Designing a minibinder against a tafazzin family protein

How can a small, soluble protein recognize a surface that is mostly grease? The site on this tafazzin family protein from leotiomyceta is largely helical and rich in phenylalanine and leucine, with a few polar groups among them. Burying such a surface is generally favorable, but nonpolar contacts have little sense of direction, so a binder must both cover the site and settle into one orientation.

Target sequence: MAASDAPDQPSLLWRTGSSFITGATGFLCRTFLVGLNRLEVKGYDNFMRLMDEREDVNGRTKGLITVSNHTSVMDDPIMWGILPYSYHWNPNNVRWGLASHDLAFQNKFTSLFFSLGNTLPMHRLAHSPHGGLFQPTMTQAIRLLSKGPFDAPTATPASHSLRSPDLTDPFSGAHLTYSTDGHDTFPAPSAYASRRHAWVHIFPEGRVHQKEDKTMRYFKWGVSRLILESEPAPDLVPIFIEGFDSVMHESRGFPRPIPRANKDICVTFGDKIDTGDAFRDLRDRWAALKQQAIKRGAESDELGVVSDEQLMHGAEAVSLRKECTMRVREAVLAVRRSRGWPDEDPKCGLIETWAMEGTGEGKMADGSYTKDT

Starting binder, 75 residues: GRRRDDEDDEKILKILKSLLKAAIEAARKGGSPEAYFAAFVAIFLVSMFFIFNPDVDNPELKEELEELLDELESL

This is the structural model for those sequences.
Amino acid sequence: MAASDAPDQPSLLWRTGSSFITGATGFLCRTFLVGLNRLEVKGYDNFMRLMDEREDVNGRTKGLITVSNHTSVMDDPIMWGILPYSYHWNPNNVRWGLASHDLAFQNKFTSLFFSLGNTLPMHRLAHSPHGGLFQPTMTQAIRLLSKGPFDAPTATPASHSLRSPDLTDPFSGAHLTYSTDGHDTFPAPSAYASRRHAWVHIFPEGRVHQKEDKTMRYFKWGVSRLILESEPAPDLVPIFIEGFDSVMHESRGFPRPIPRANKDICVTFGDKIDTGDAFRDLRDRWAALKQQAIKRGAESDELGVVSDEQLMHGAEAVSLRKECTMRVREAVLAVRRSRGWPDEDPKCGLIETWAMEGTGEGKMADGSYTKDT
Amino acid sequence: GRRRDDEDDEKILKILKSLLKAAIEAARKGGSPEAYFAAFVAIFLVSMFFIFNPDVDNPELKEELEELLDELESL
């Protein structure tokens, strides 16, 4: 008999439900986006070639990260309505998103909906002690981008299957789960071979930001972990989105839950970046730091797990993540520049710049309130 | 929008509960593909309601819906 009873893919029931959730959501988003608005997509043909090349999981050699600015609570999923209707019915080709644990996973129904819809629960430190760069969902995201599966039980000390918790998928009977806080339970998709080399989309600003001049907030460092720690190095596609703030403007009147139609919307794709090349210097520095920690006996070689204090908080590790994050931000700024927006004040990329503007949680310096914080 | 209509929210939640109950009953009797499709439709609609109405204040109906989801998952 096989040494492993971990399946290559989720149960048929889970896959059917996931296909339905992603397909139905995609249908609504594409019908709204394309049918009820004036949509322009720049760089679409190149992006679709990439998506077509990635259609067969077995043909993939690396993960894909897409990054964009964030201007509306409905950016994801509505922005993916640019994809043809057929793309939404195969969850293996649908992006993985990171959504706020406290906003998106607020009850059993929405938790199931987002889990079936390729969305992982992220804690934010402003709302949870379980937030931060090193939370369990970051491990899931890194592993999804990587060569999986991660719960293969057949290897000895070089194998992490003996150290992995039992995982549960509520529909599969071969239960595959993880916890974000020690009490909750969510599906752990990185345990499935069919979910390897996935596509993860990130909004590194970490919150919605609706300025008319399309100024971007500083980028949080989570994206740096995805680039530095994923193996093999993923591809990166920067994206700049415009017009979605008008669809769900924070000052909109009654009825607030309804997206507004008849807007000018533009989604612009930058060129694909091979992070194994363009971030090689940073990835080499990270690899060296990790090897030193392993040699000290302070760290395991388990992918996506960081426990050594020098790797988490040491000056070189922090500097490395800041450098990586700024390079990603510059890639998005290049796409923004291609749209004709004036160069931003260089200080907009600094955390300090935004601390003075956002003195209260959920409130901007100009007195406005964001509902997603 | 100054005030949500709690009566309308309650009516919608009761309709969603009825749909979920019907899907569970159909699944219990045969487990046909049509029954499971109905279950996923009900889950989708309930989830959309909560996503678009995060401030809805009806903990009793919310608990009843979650118990029905637990029942469906046990099948």

Every structure and outcome here is computed, and none is measured. At the start, the binder's second helix lies against target F20, F113 and their neighbors, while its third passes target K108 and F109. Each variant is made from, and compared with, the best design so far, called the working design. Swaps always refer to binder residues.

1. V56→A is predicted to be helpful. This loop position makes no lasting contact with the target as either valine or alanine, so the contacts do not explain the gain. The smaller side chain may suit the loop's own shape. The swap enters the working design.

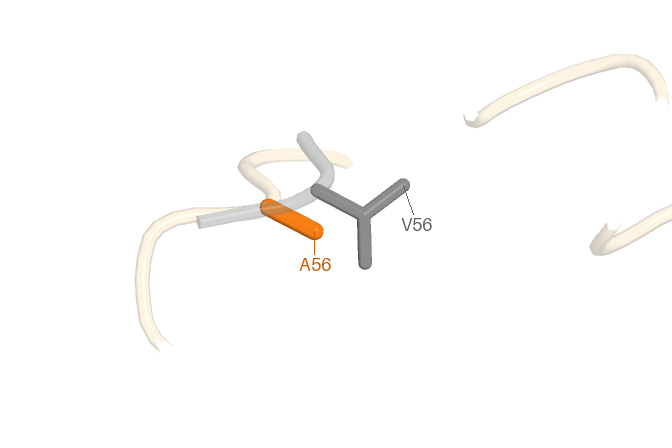
The V56→A swap, old side chain gray and new one orange, with no target residue (blue in the close-ups) near enough to draw. Only one of the repeated predictions is pictured each time, with dashes for its possible hydrogen bonds; the discussion ignores those that don't recur across predictions.

2. V46→T + E73→L is predicted to be very helpful, and both swaps are kept. In helix 2, threonine rests against target F109 as the similarly shaped valine does. In helix 3, a glutamate that only grazes target L112 becomes a leucine that packs against it. Replacing a charge beside a nonpolar residue plausibly improves burial, although neither swap is tested alone.

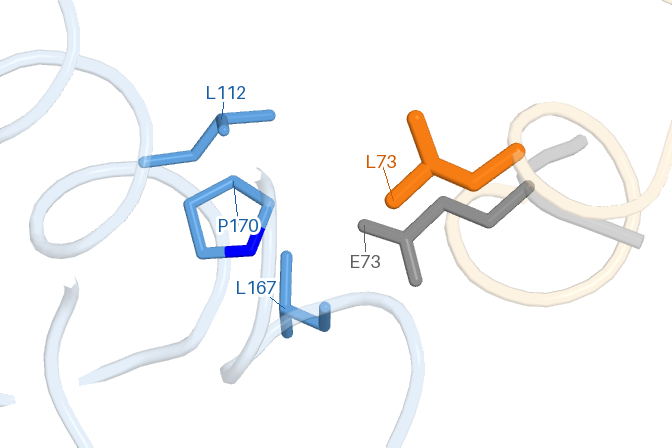
The E73→L swap beside target L112, L167 and P170.

3. With D70→W, the prediction is of a very harmful change. Binder D70, in helix 3, lies against target K108 and forms a salt bridge with it. Tryptophan is bulky and has no charge to offer, and the variant has no reliable placement on the target. This single swap suggests that the ion pair helps position the binder.

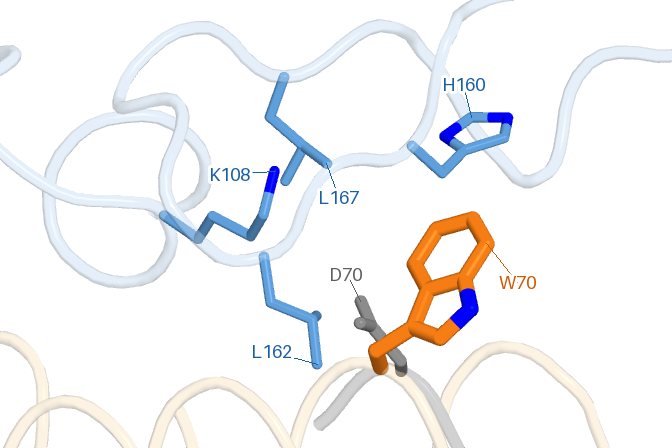
The D70→W swap with target K108, H160, L162 and L167.

4. F50→H + D70→Y is predicted to be strongly harmful. In the working design, F50 in helix 2 covers target N107 and F109, but the variant's position is too uncertain to assign contacts. Histidine is more polar than phenylalanine, and tyrosine cannot replace the salt bridge to target K108. Losing that charge again may be enough, so the histidine's share is unknown.

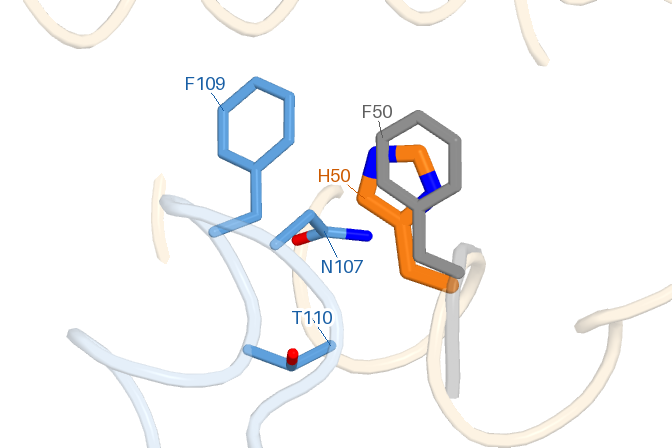
The F50→H swap near target N107, F109 and T110.

5. The pair E66→P + L69→M comes out as very harmful in the prediction. Both original helix 3 residues touch target K108 and F109, and binder E66 also hydrogen-bonds to the backbone of that lysine. No dependable binding mode emerges after the swaps. Proline removes the hydrogen-bonding side chain and tends to break helices, a likely explanation, though methionine may contribute.

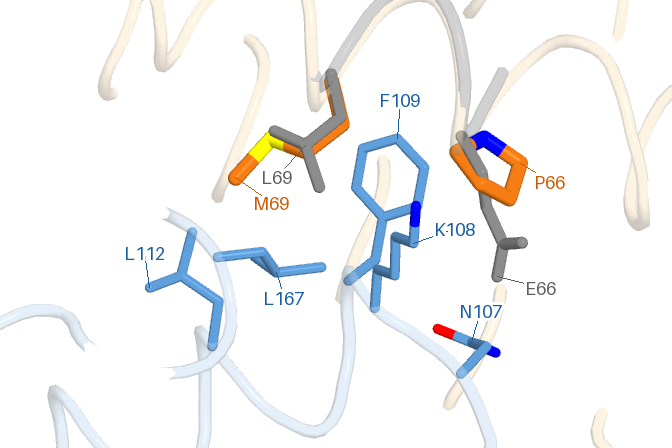
E66→P + L69→M, overlaid on the earlier design's pose, with target N107, K108, F109 and L112.

6. M48→L + N53→F + N58→A + K62→Q is predicted to be helpful. Binder L48 keeps the methionine's contact with target F113. In the loop, binder F53 reaches target P257, where the asparagine has no steady partner, while position 58 stays out of contact. Binder Q62 only brushes target N107, against which the lysine packs. Aromatic rings sit well on proline, which may explain the gain, but the effects cannot be separated. All four swaps join the working design.

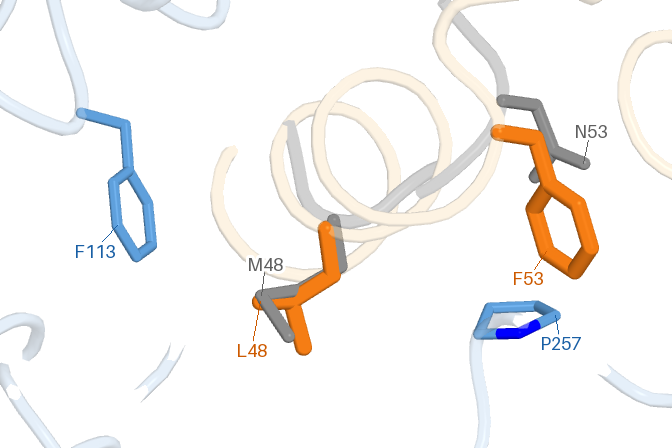
M48→L + N53→F with target F113 and P257.

7. For F40→Y + V41→T + F53→N + L73→I, the predicted effect is very harmful. Beforehand, binder F40 lies over target T16, G17 and F20, and binder V41 also meets F20. Binder F53 touches target P257, and binder L73 touches target L112 and F171. The variant cannot be placed with confidence. Adding polar groups at several nonpolar contacts probably makes burial costly, but no single swap can be blamed.

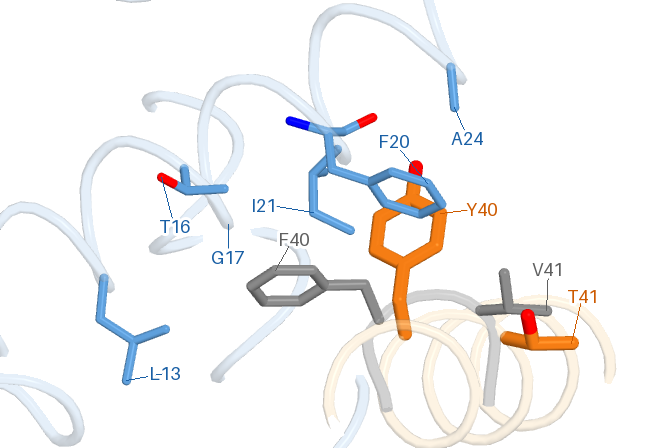
F40→Y + V41→T, overlaid on the earlier design's pose, with target residues including T16, G17 and F20.

8. R3→K + L65→I is predicted to be highly harmful. Near the binder's N-terminus, the lysine loses the arginine's glancing contact with target F254. Binder I65 still meets target F109, yet neighboring binder E66 loses its hydrogen bond to the target K108 backbone. Isoleucine branches closer to the backbone than leucine and may nudge helix 3. Whichever swap is responsible, conservative chemistry can disturb a contact elsewhere.

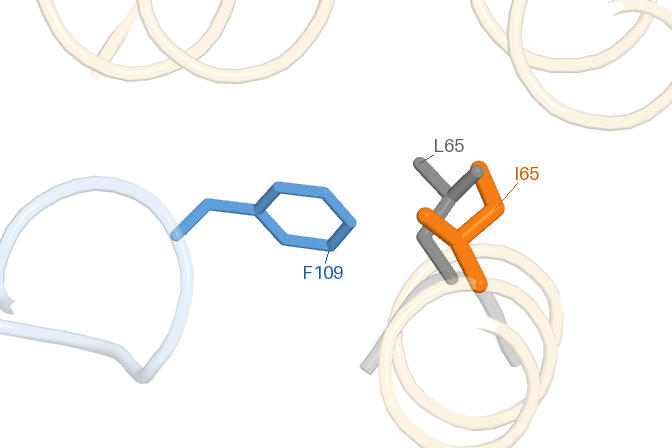
The L65→I swap beside target F109.

9. Together, G1→F + F37→V + F40→S + F52→E are predicted to be very harmful. In helix 2, position 37 lets go of target F20, position 40 keeps F20 but loses target T16 and G17, and position 52 keeps target P257 but loses M74. Binder F44 also parts from target L28. New contacts, from binder F1 to target F254 and from binder Y36 to target L12 and T16, apparently cannot make up for the missing rings.

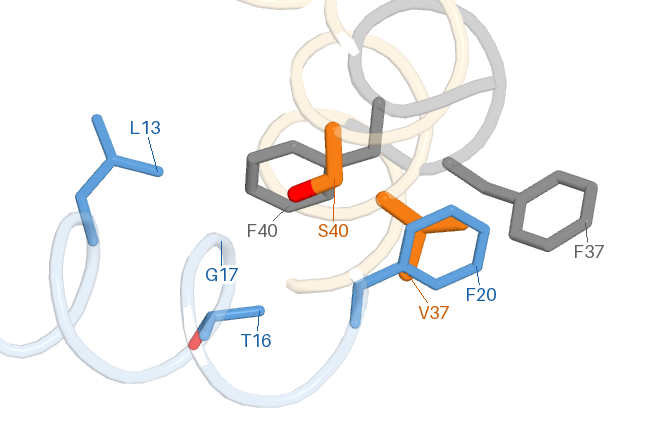
F37→V + F40→S with target L13, T16, G17 and F20.

10. Y36→T is predicted to be harmless, leaving the outcome about the same. The helix 2 tyrosine leans on target L13, whereas threonine has no stable contact, so that interaction appears dispensable. With nothing gained, the working design keeps Y36.

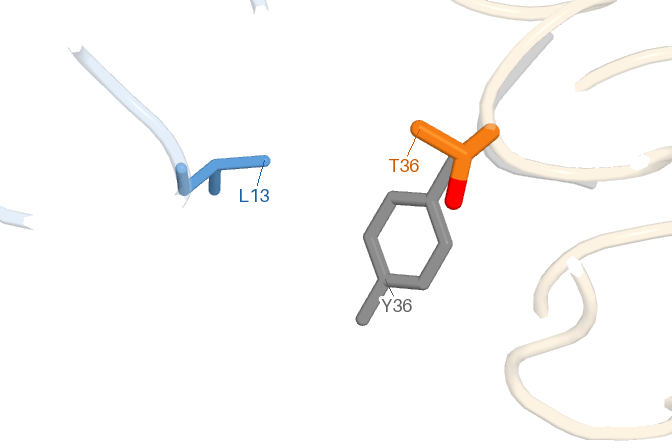
The Y36→T swap beside target L13.

11. The prediction for F52→S + L69→D is strongly harmful. Serine gives up the phenylalanine's contacts with target M74 and P257. The binder also adopts a different pose: position 69 leaves target K108 and F109, and the aspartate forms a salt bridge with target R30, touches target P84 and Y85, and hydrogen-bonds to the Y85 backbone. These attractive-looking contacts probably reflect a binder that no longer fits its original site.

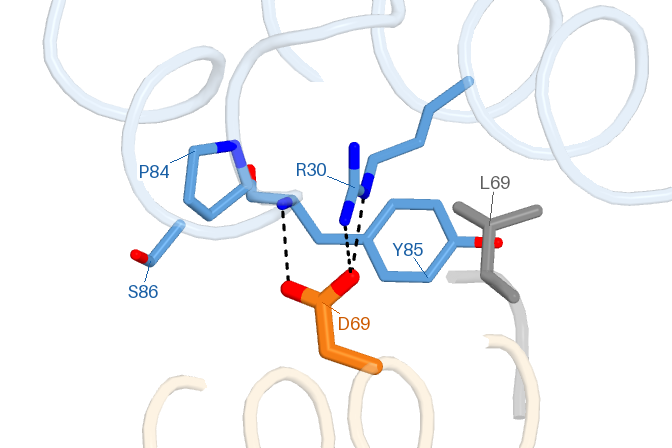
The L69→D swap, with the earlier binder overlaid on the variant's pose, among target R30, P84, Y85 and S86.

12. F44→W + F53→Y + Q62→S + L69→Y is predicted to be very harmful. Binder F44 normally nestles among target F20, I21, A24, L28 and F113, while binder L69 meets target K108 and F109. Binder F53 rests on target P257, and binder Q62 grazes target N107. Larger rings may crowd the interface, but the variant yields no trustworthy arrangement in which to check this.

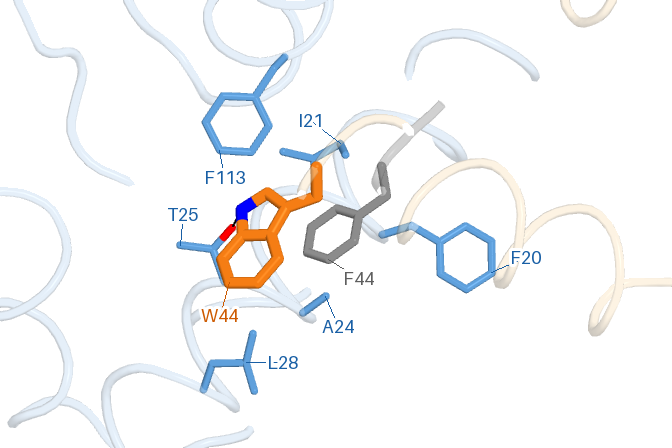
The F44→W swap among target F20, I21, A24, T25, L28 and F113.

13. On its own, E66→L is predicted to be severely harmful. The glutamate packs along target K108 and F109 and accepts a hydrogen bond from the K108 backbone. With leucine, the binder's placement becomes uncertain. Because leucine suits helices and can supply nonpolar packing, the missing carboxylate is the likeliest cause.

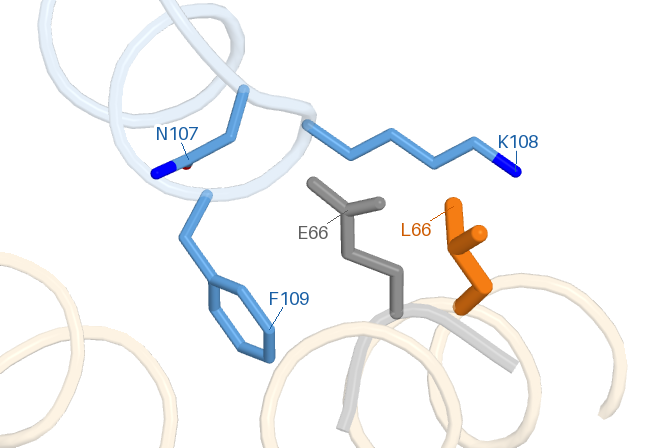
The E66→L swap, overlaid on the earlier design's pose, with target N107, K108 and F109.

14. R2→K + F37→D + F44→W + E66→A has a very harmful predicted effect. Binder W44 retains the phenylalanine's partners and adds a hydrogen bond to target T25, so a tryptophan can fit here. However, position 2 loses its faint touch on target F254, position 37 loses target F20, and binder A66 merely skims target F109, with no bond to the target K108 backbone. The losses plausibly outweigh the new bond.

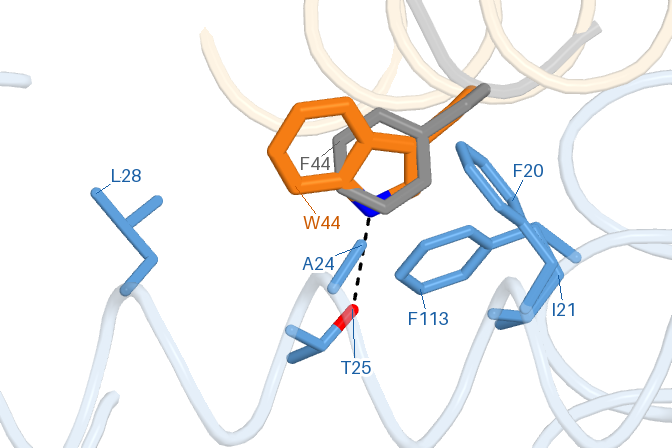
The F44→W swap with target T25 and the surrounding F20, I21, A24, L28 and F113.

15. R2→L + E66→W is predicted to be very harmful. Binder R2 only grazes target F254, whereas binder E66 supplies the hydrogen bond to the target K108 backbone. The variant finds no convincing orientation. The swaps are not separated, but the result fits every other replacement of E66, as tryptophan cannot stand in for a carboxylate.

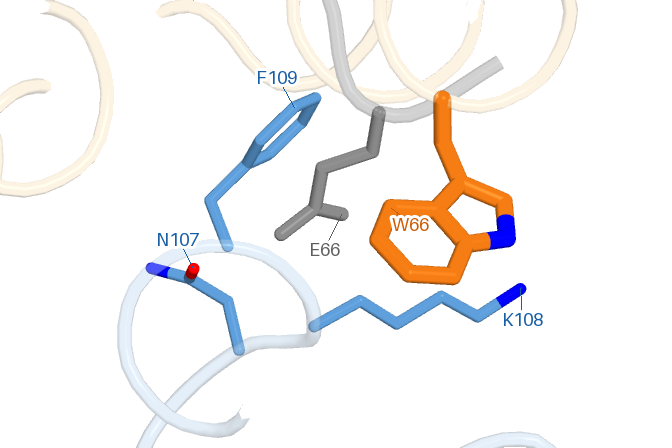
The E66→W swap beside target N107, K108 and F109.

16. For R3→N + Y36→R, the change is predicted to be harmless, with no clear gain. Binder N3 packs against target F254, which the arginine only brushes, and binder R36 preserves the contact with target L13, probably through its hydrocarbon stem. Both positions seem to allow some variation. The working design stays as it is.

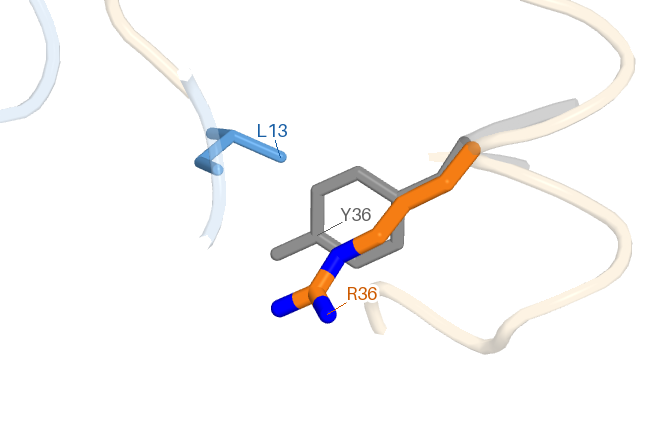
The Y36→R swap beside target L13.

The best design overall is variant 6, which carries V46→T + M48→L + N53→F + V56→A + N58→A + K62→Q + E73→L. It is predicted to be far better than the start, and its interface is modelled with confidence.

Final sequence: GRRRDDEDDEKILKILKSLLKAAIEAARKGGSPEAYFAAFVAIFLTSLFFIFFPDADAPELQEELEELLDELLSL

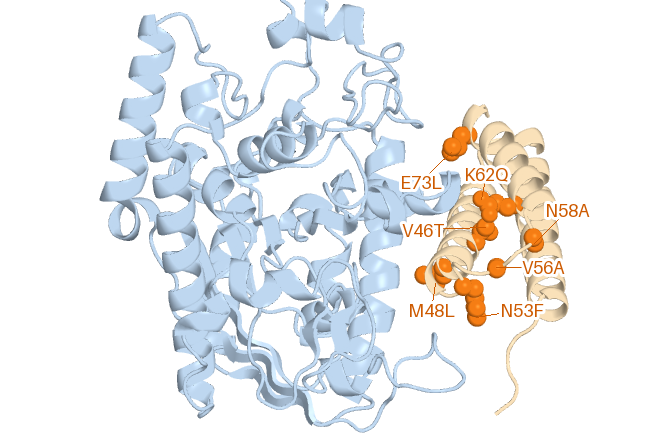
The whole final complex, with the target pale blue, the binder pale orange and the side chains that differ from the start as orange spheres.

The predictions favor a broad nonpolar face on binder helix 2. Rings at 37, 40 and 44, along with V41, gather around target F20, while binder L48 and I51 cover target F113, and binder F52 and F53 meet target P257. Target F109 is enclosed by binder L20, T46, F50, L65 and L69, with binder S47 hydrogen-bonding to its backbone. Leucine at binder position 73 extends the cover to target L112 and F171. Most of these preferences rest on modelled contacts or combined swaps.

The clearest single-swap evidence concerns two acidic residues on helix 3: binder E66 for the backbone of target K108, and binder D70 for its charge. The predictions favor keeping both, and they tolerate change at binder position 36. They disfavor proline within helix 3, sets of swaps that shrink the nonpolar face or make it more polar, and trading either carboxylate for more hydrophobic bulk, however greasy the rest of the site is.